# Side-chain choices for a minibinder against an AlpA family regulator

The target is an AlpA family transcriptional regulator from Thermoanaerobacteraceae, possibly just one domain of the protein. The site is a patch of helices and loops where several isoleucines lie among charged side chains, and the binder is a 72-residue helical miniprotein.

Target sequence: MISILNELKYRYNLSEQELAQKIGISRSQLYRIKKKGKISKKFIIGIKNAFPEVSIDKLIESLNQQEEHSKIS

Starting binder: SEMERAIDEAINVLADVVGSGLRLSRRLRRRTRRILRRMARFAPQLNPFVRSLVRFLARVLRRSEREAAAAQ

Predicted complex (target, then binder):
């Protein structure tokens, strides 16, 4: 399953820096979310404002897959 | 506004729910139920993202309540 963050980068032709900027978080914060799956209020607000078409179900599904990362194989 | 404050609290609850690994304590279940009740008043005014947030919390709450009942 492709993560929602990668889908947004592809859909809007964004770099990691541009994605973080649109959400309103630092690159370090974005990296941490992608690696650990922990989201913050700032991240949620940023998605709400910049990408209102995103479904929370799809976003959380992506994070849960990362949490289960070794079980796909 | 009241709606903005409710959305803000709903976002706080979502962050806590995700942080818990979607396994809600009794306290977090109560917070979730309370905010869902508040958000119902604003339903027609909510953008699609916030509506999906509300739906997600309702689904997680219902699942958590089923699991708690089954464990008794």
């Amino acid at each position: 399953m492709i993560s929602i963050l990668n889908e947004l980068k592809y859909r809007y032709n964004l770099s990691e820096q541009e994605l973080a900027q649109k959400i309103g978080i630092s690159r370090s914060q974005l990296y941490r979310i992608k690696k650990k799956g922990k989201i913050s209020k700032k991240f949620i607000i940023g998605i709400k404002n910049a990408f209102p078409e995103v479904s929370i179900d799809k976003l959380i599904e992506s994070l849960n897959q990362q949490e289960e990362h070794s079980k796909i194989s | 506004s009241e709606m903005e404050r409710a959305i803000d609290e709903a976002i706080n609850v979502l962050a806590d729910v995700v942080g818990s690994g979607l396994r809600l304590s009794r306290r977090l279940r109560r917070r979730t139920r309370r905010i869902l009740r508040r958000m119902a008043r604003f339903a027609p005014q909510l953008n699609p993202f916030v509506r999906s947030l509300v739906r997600f919390l309702a689904r997680v709450l219902r699942r958590s309540e089923r699991e708690a009942a089954a464990a008794q």

All structures and effects here come from computation, and none from experiment. Each design is made from the best one so far, which I call the parent, and is compared with it. Substitutions always refer to the binder.

## Around the target's Ile60 and Asn64

The first design carries p.Val18Lys in helix 1, where the valine rests against the target's Ile39 and Ile60. The mutation is predicted to compromise affinity severely. No reliable bound arrangement emerges for the variant. The likely problem is that lysine brings a charge between greasy side chains, where it gives up water and gets little in return.

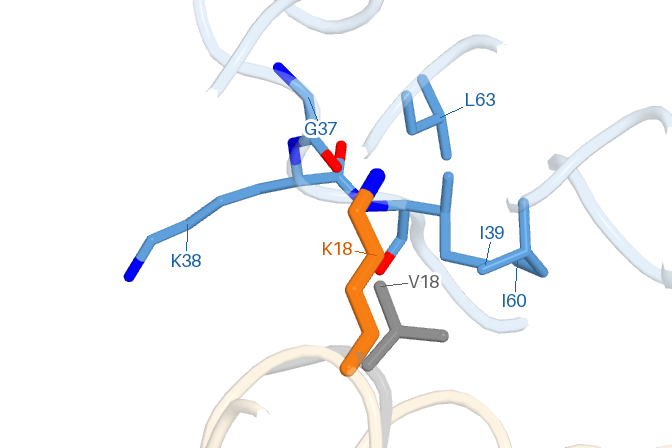
The p.Val18Lys variant overlaid on the parent's pose near target Ile39 and Ile60, with the old side chain gray, the new one orange and target residues blue. In every panel, a dashed line is a polar contact in that particular model; the discussion ignores those that don't recur across predictions.

In helix 3, p.Phe56Arg replaces a ring that lies across the target's Ile56, Asp57 and Ile60. With this change, the parent is expected to be the better binder by far. The variant cannot be placed with confidence. Arginine could in principle pair with Asp57, but covering the isoleucines with a broad nonpolar face seems to matter more.

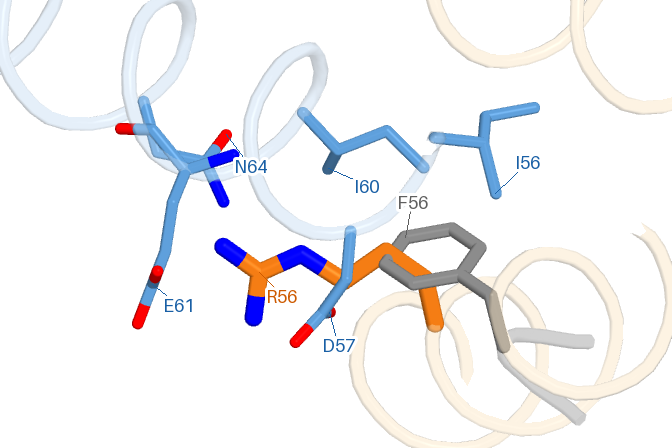
The p.Phe56Arg substitution beside target Ile56, Asp57 and Ile60.

The loop substitution p.Leu22Ile alters a residue that only grazes the target's Asn64. Next to the parent, this variant is predicted to bind about equally well. The isoleucine makes no lasting contact, so there is probably little at stake in this position. The starting binder remains the parent.

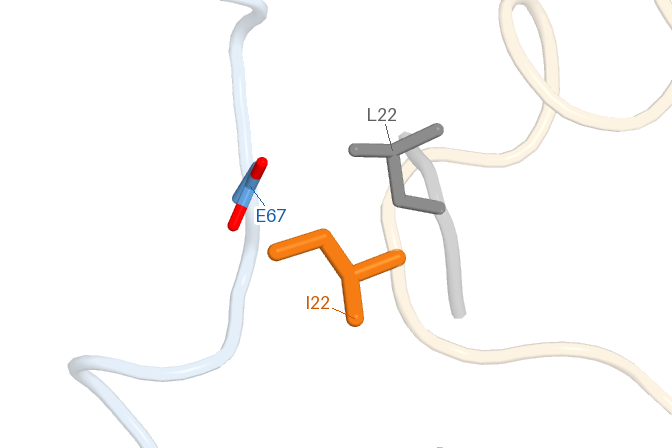
The p.Leu22Ile substitution near target Glu67, with the parent overlaid on the variant's pose.

## The central hydrophobic surface

One design combines p.Ile11Leu, p.Ala15Tyr and p.Phe56Asn. In helix 1, Ile11 sits against the target's Lys41, Ile44, Ile45 and Lys48, while Ala15 brushes its Ile39, Lys41 and Ile44. Phe56 covers the target's Ile56, Asp57 and Ile60. Introduced together, the substitutions produce a large predicted loss in binding.

There is no dependable complex to inspect, and the blame cannot be assigned. Asparagine gives up the same ring that arginine did, but the bulky tyrosine or the different branching of leucine could also contribute.

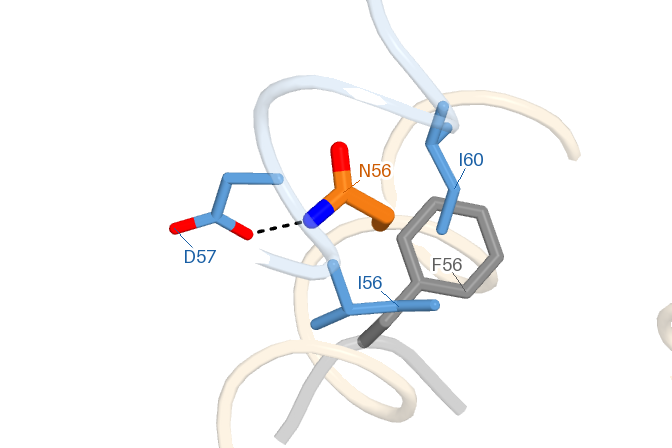
The p.Phe56Asn substitution beside target Ile56, Asp57 and Ile60.

Next comes p.Phe49Met in helix 3. Phe49 nestles among the target's Ile44, Ile47, Lys48, Pro52, Val54 and Ile56, and its backbone hydrogen-bonds to that of Pro52. The substitution sharply reduces predicted affinity, leaving the binding mode uncertain. Methionine is hydrophobic too, but a thin, flexible chain presumably cannot fill this pocket as a ring does.

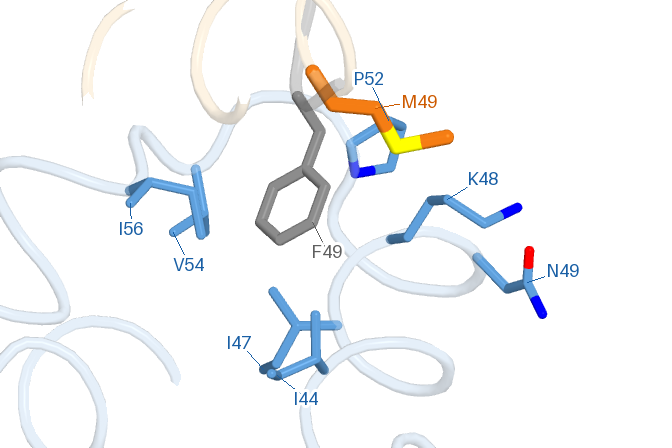
The p.Phe49Met variant overlaid on the parent's pose, among target Ile44, Ile47, Lys48, Pro52, Val54 and Ile56.

Back in helix 1, p.Leu14Met changes a side chain that contacts the target's Ile44 and Ile56. The mutation compromises modelled affinity. Methionine keeps those partners and reaches the target's Ile60, and binder Arg55 gains a salt bridge to target Asp57. However, binder Val18 loses touch with Ile60, as binder Phe56 does with Asp57. The contacts alone don't settle why this trade is unfavorable, though fixing a flexible chain in place may cost something.

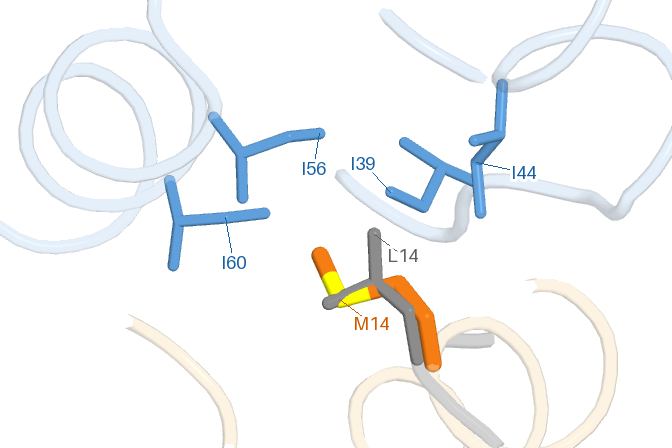
The p.Leu14Met substitution among target Ile39, Ile44, Ile56 and Ile60.

With p.Phe49Leu, we return to the ring in the pocket between the target's Ile44, Ile47, Pro52 and their neighbors. If this goes ahead, the parent is predicted to remain much the better binder. Again, no convincing complex forms in the model. Both a branched and an unbranched replacement fall short, which suggests that the pocket needs phenylalanine's size and flat shape as well as its greasiness.

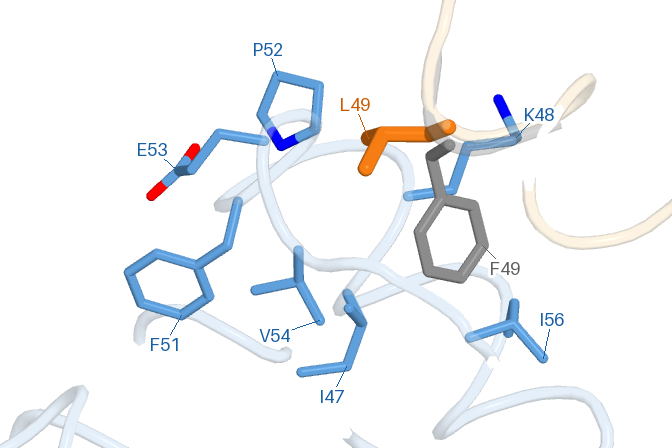
The p.Phe49Leu variant overlaid on the parent's pose, near target Ile47, Lys48, Pro52, Val54 and Ile56.

## Helix 1 and the target's Ile44

The p.Ile11Phe design puts a ring where isoleucine fits against the target's Ile44 and Ile45, flanked by its Lys41 and Lys48. Next to the parent, the variant is expected to bind far worse, and its position on the target is unresolved. My reading is that the surfaces already meet closely here, leaving no room for a larger side chain.

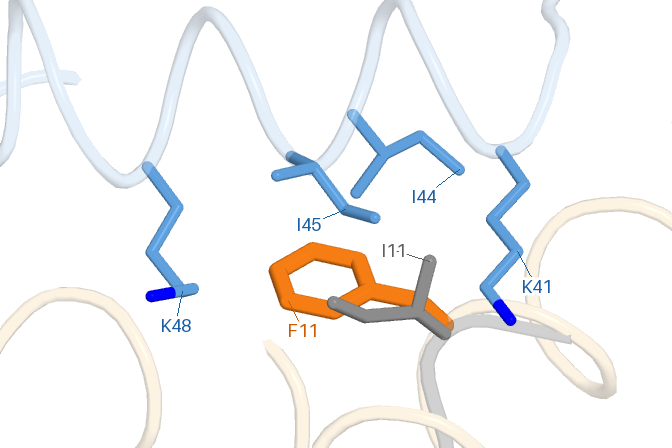
The p.Ile11Phe variant overlaid on the parent's pose, facing target Lys41, Ile44, Ile45 and Lys48.

At the same position, p.Ile11Tyr offers those target isoleucines and lysines a ring with a hydroxyl. Introduced into the parent, it produces a large loss in computed binding. It too lacks a trustworthy bound structure. A polar tip evidently doesn't rescue the ring, consistent with shape being the limitation.

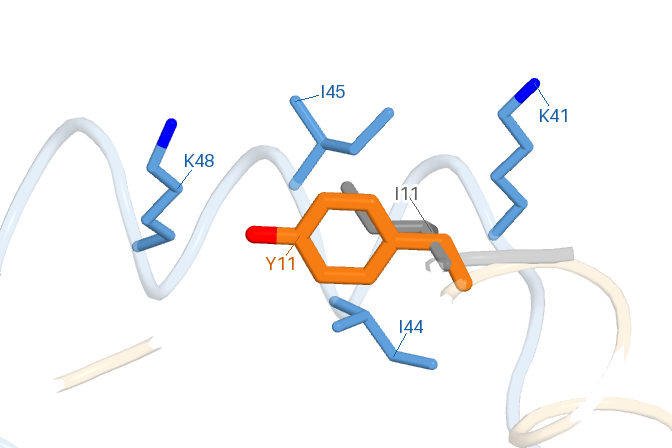
The p.Ile11Tyr substitution facing target Lys41, Ile44, Ile45 and Lys48.

One helical turn along, p.Ala15Val enlarges a residue that only just reaches the target's Ile39, Lys41 and Ile44. The substitution enhances predicted affinity, and this design becomes the parent. Valine settles against the target's Ile39, Ser40 and Lys41. Its extra methyl groups probably fill a small gap that alanine leaves open. That need not mean there is room for tyrosine, which was tried here only alongside other changes.

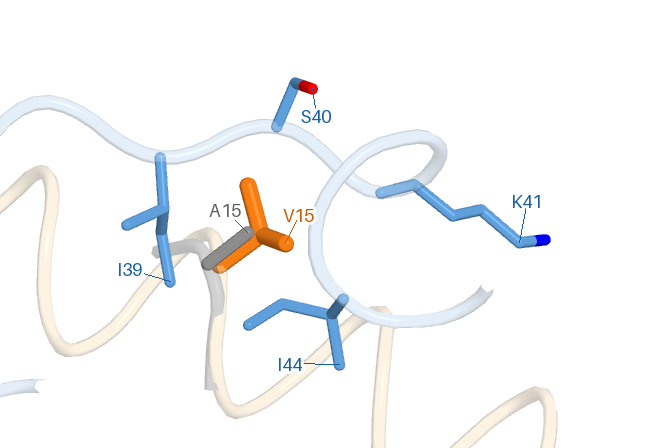
The p.Ala15Val substitution beside target Ile39, Ser40, Lys41 and Ile44.

Next door is p.Leu14Phe. In the new parent, Leu14 touches the target's Ile39, Ile44 and Ile56. The mutation boosts modelled affinity and is carried forward. The ring retains those partners and adds the target's Ile60. Elsewhere, binder Ile11 gains contact with target Lys48 and binder Phe49 with target Leu59, while binder Val15 lets go of target Ile39 and Ser40.

Methionine also reached Ile60, so reach alone isn't the explanation. A rigid ring may fill the space between the isoleucines better, although the two substitutions were made in different parents.

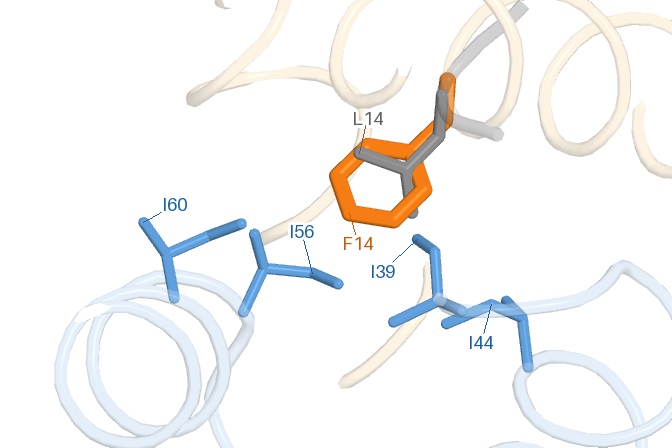
The p.Leu14Phe substitution among target Ile39, Ile44, Ile56 and Ile60.

## Helix 3 near the target's Lys48 and Ile56

The p.Leu53Phe design swaps a leucine that leans on the target's Ile56 for a ring. With this change, the parent is predicted to be the better binder by a wide margin. Phenylalanine still touches Ile56 but finds no new partner, and the contacts from binder Ile11 to target Lys48 and from binder Phe49 to target Leu59 disappear. The added bulk may be nudging the surrounding residues out of place.

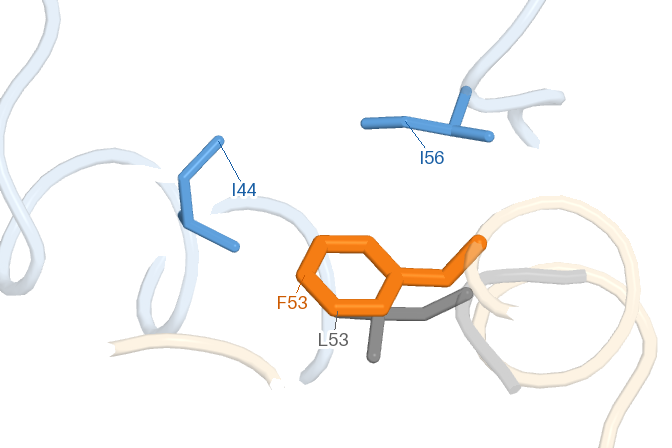
The p.Leu53Phe substitution near target Ile44 and Ile56.

With p.Val50Glu, an acid replaces a valine that lies against the target's Lys48. Next to the parent, the variant is expected to bind about equally well, and it isn't kept. Glutamate touches the same lysine without forming a salt bridge. Placing opposite charges near each other apparently isn't enough.

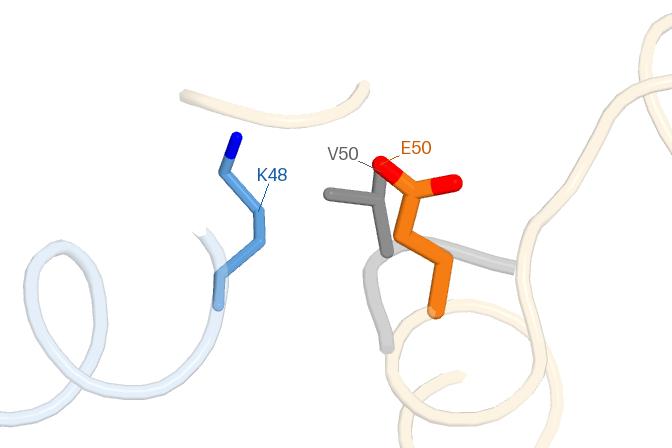
The p.Val50Glu substitution beside target Lys48.

Then there is p.Ser52Met. The serine sits against the target's Ser55 and Ile56 and hydrogen-bonds to the backbone of Ile56. Introduced into the parent, methionine produces a large predicted loss in binding, with no well-defined complex. It lacks the hydroxyl for that bond and is probably too long for a spot so close to the target's main chain.

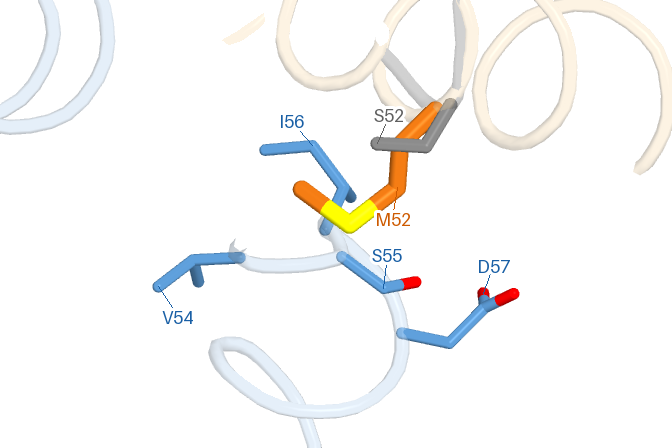
The p.Ser52Met variant overlaid on the parent's pose, near target Val54, Ser55, Ile56 and Asp57.

## The target's Lys38 to Lys48 and the flanking positions

Another design combines p.Phe14Leu, p.Gly19Asn and p.Asn47Glu. Phe14 contacts the target's Ile39, Ile44, Ile56 and Ile60. Gly19, in helix 1, has no persistent partner, and the loop residue Asn47 rests on the target's Pro52. Together the substitutions enhance predicted affinity, making this the new parent.

Asn19 lies against the target's Lys38, hydrogen-bonds to it through backbone, and also bonds to the backbone of target Ile39. Glu47 forms a salt bridge with target Lys48. The restored Leu14 touches only Ile44 and Ile56, but binder Val15 regains target Ile39 and Ser40, and binder Val18 regains Ile60. In exchange, binder Ile7 and Ile11 leave Lys48, and Phe49 loses its backbone bond to Pro52.

The new polar contacts are a plausible source of the gain, but none of these changes is tested alone in this parent. In particular, the result doesn't show that leucine beats phenylalanine at position 14.

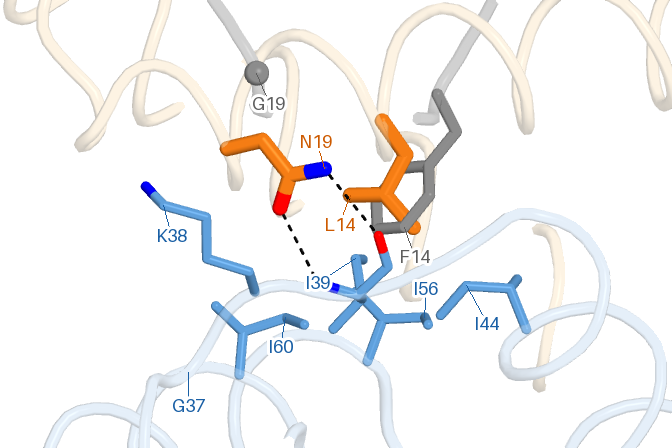
The p.Phe14Leu and p.Gly19Asn substitutions near target Lys38, Ile39, Ile44, Ile56 and Ile60.

The next design brings together p.Asn12Asp, p.Leu22Gly and p.Leu53Met. Asn12, in helix 1, touches and hydrogen-bonds to the target's Lys41, Leu22 skims its Asn64, and Leu53 rests on its Ile56. The combination leaves modelled affinity about the same, so the parent stays. Asp12 makes a salt bridge to Lys41, Gly22 has no consistent contact, and Met53 still meets Ile56. Each interaction seems either marginal or replaced by a similar one, though opposing effects could be cancelling.

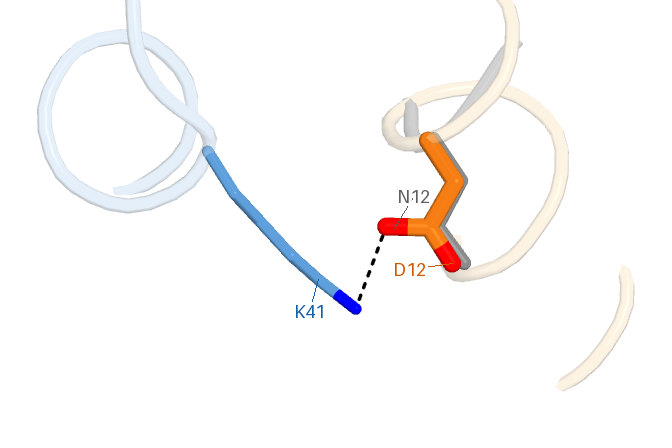
The p.Asn12Asp substitution from the combined design, beside target Lys41.

Made alone, p.Asn12Asp changes just the amide that hydrogen-bonds to the target's Lys41. If it goes ahead, the parent is predicted to be roughly matched as a binder, and the substitution is not retained. The salt bridge forms again, while binder Val50 picks up target Lys48 and binder Phe49 loses target Pro52. Lys41 already pairs with the binder's Asp8, so another acid may add little over a hydrogen bond.

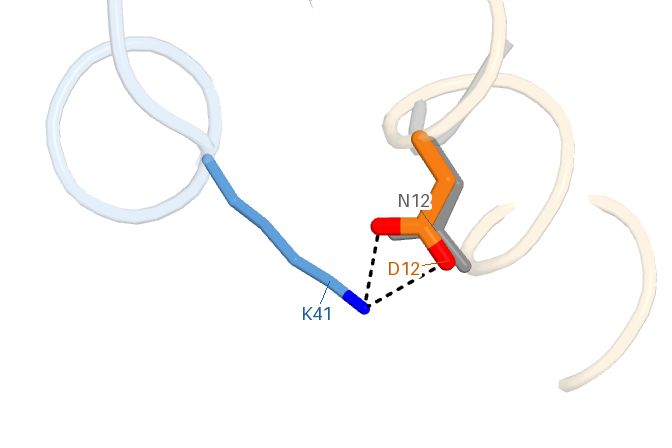
The single p.Asn12Asp substitution beside target Lys41.

## What this target wants

The best design overall differs from the start by p.Ala15Val, p.Gly19Asn and p.Asn47Glu, with position 14 back at leucine. It is predicted to bind far better than the starting binder, and its interface is modelled with confidence.

Final binder: SEMERAIDEAINVLVDVVNSGLRLSRRLRRRTRRILRRMARFAPQLEPFVRSLVRFLARVLRRSEREAAAAQ

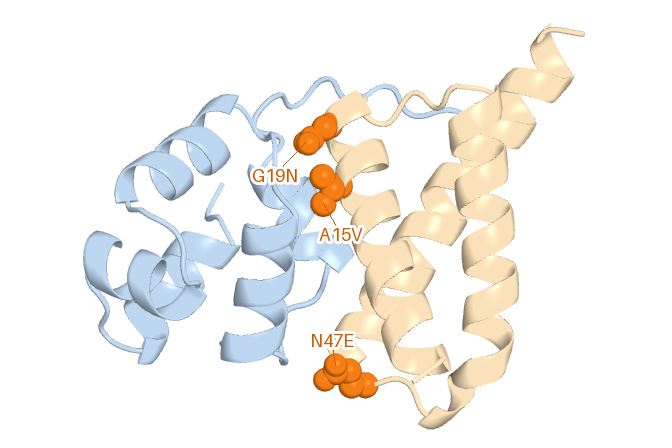
The whole final complex, with the target pale blue, the binder pale orange and side chains that differ from the start as orange spheres.

The predictions favor a closely fitted hydrophobic center. On the binder, that means phenylalanine at 49 for the pocket by the target's Ile44 and Ile47, and at 56 to cover its Ile56 and Ile60. They favor compact branched side chains along helix 1, namely Ile11, Val15 and Val18, with leucine or phenylalanine at 14. In helix 3, position 52 suits a small serine that can bond to the target's backbone, and 53 suits leucine, with methionine apparently tolerated.

Around that center, the favored design has Asn19 meeting the target's Lys38 and Ile39, acids at 8 and 47 for its Lys41 and Lys48, and arginines at 55 and 59 for its Asp57 and Glu61. These polar contacts aren't tested individually. Binder positions 12, 22 and 50 look tolerant of the changes tried.

The predictions argue against positive charges at 18 or 56, rings at 11 or 53, methionine at 14 or 52, and trading the ring at 49 for a nonaromatic chain.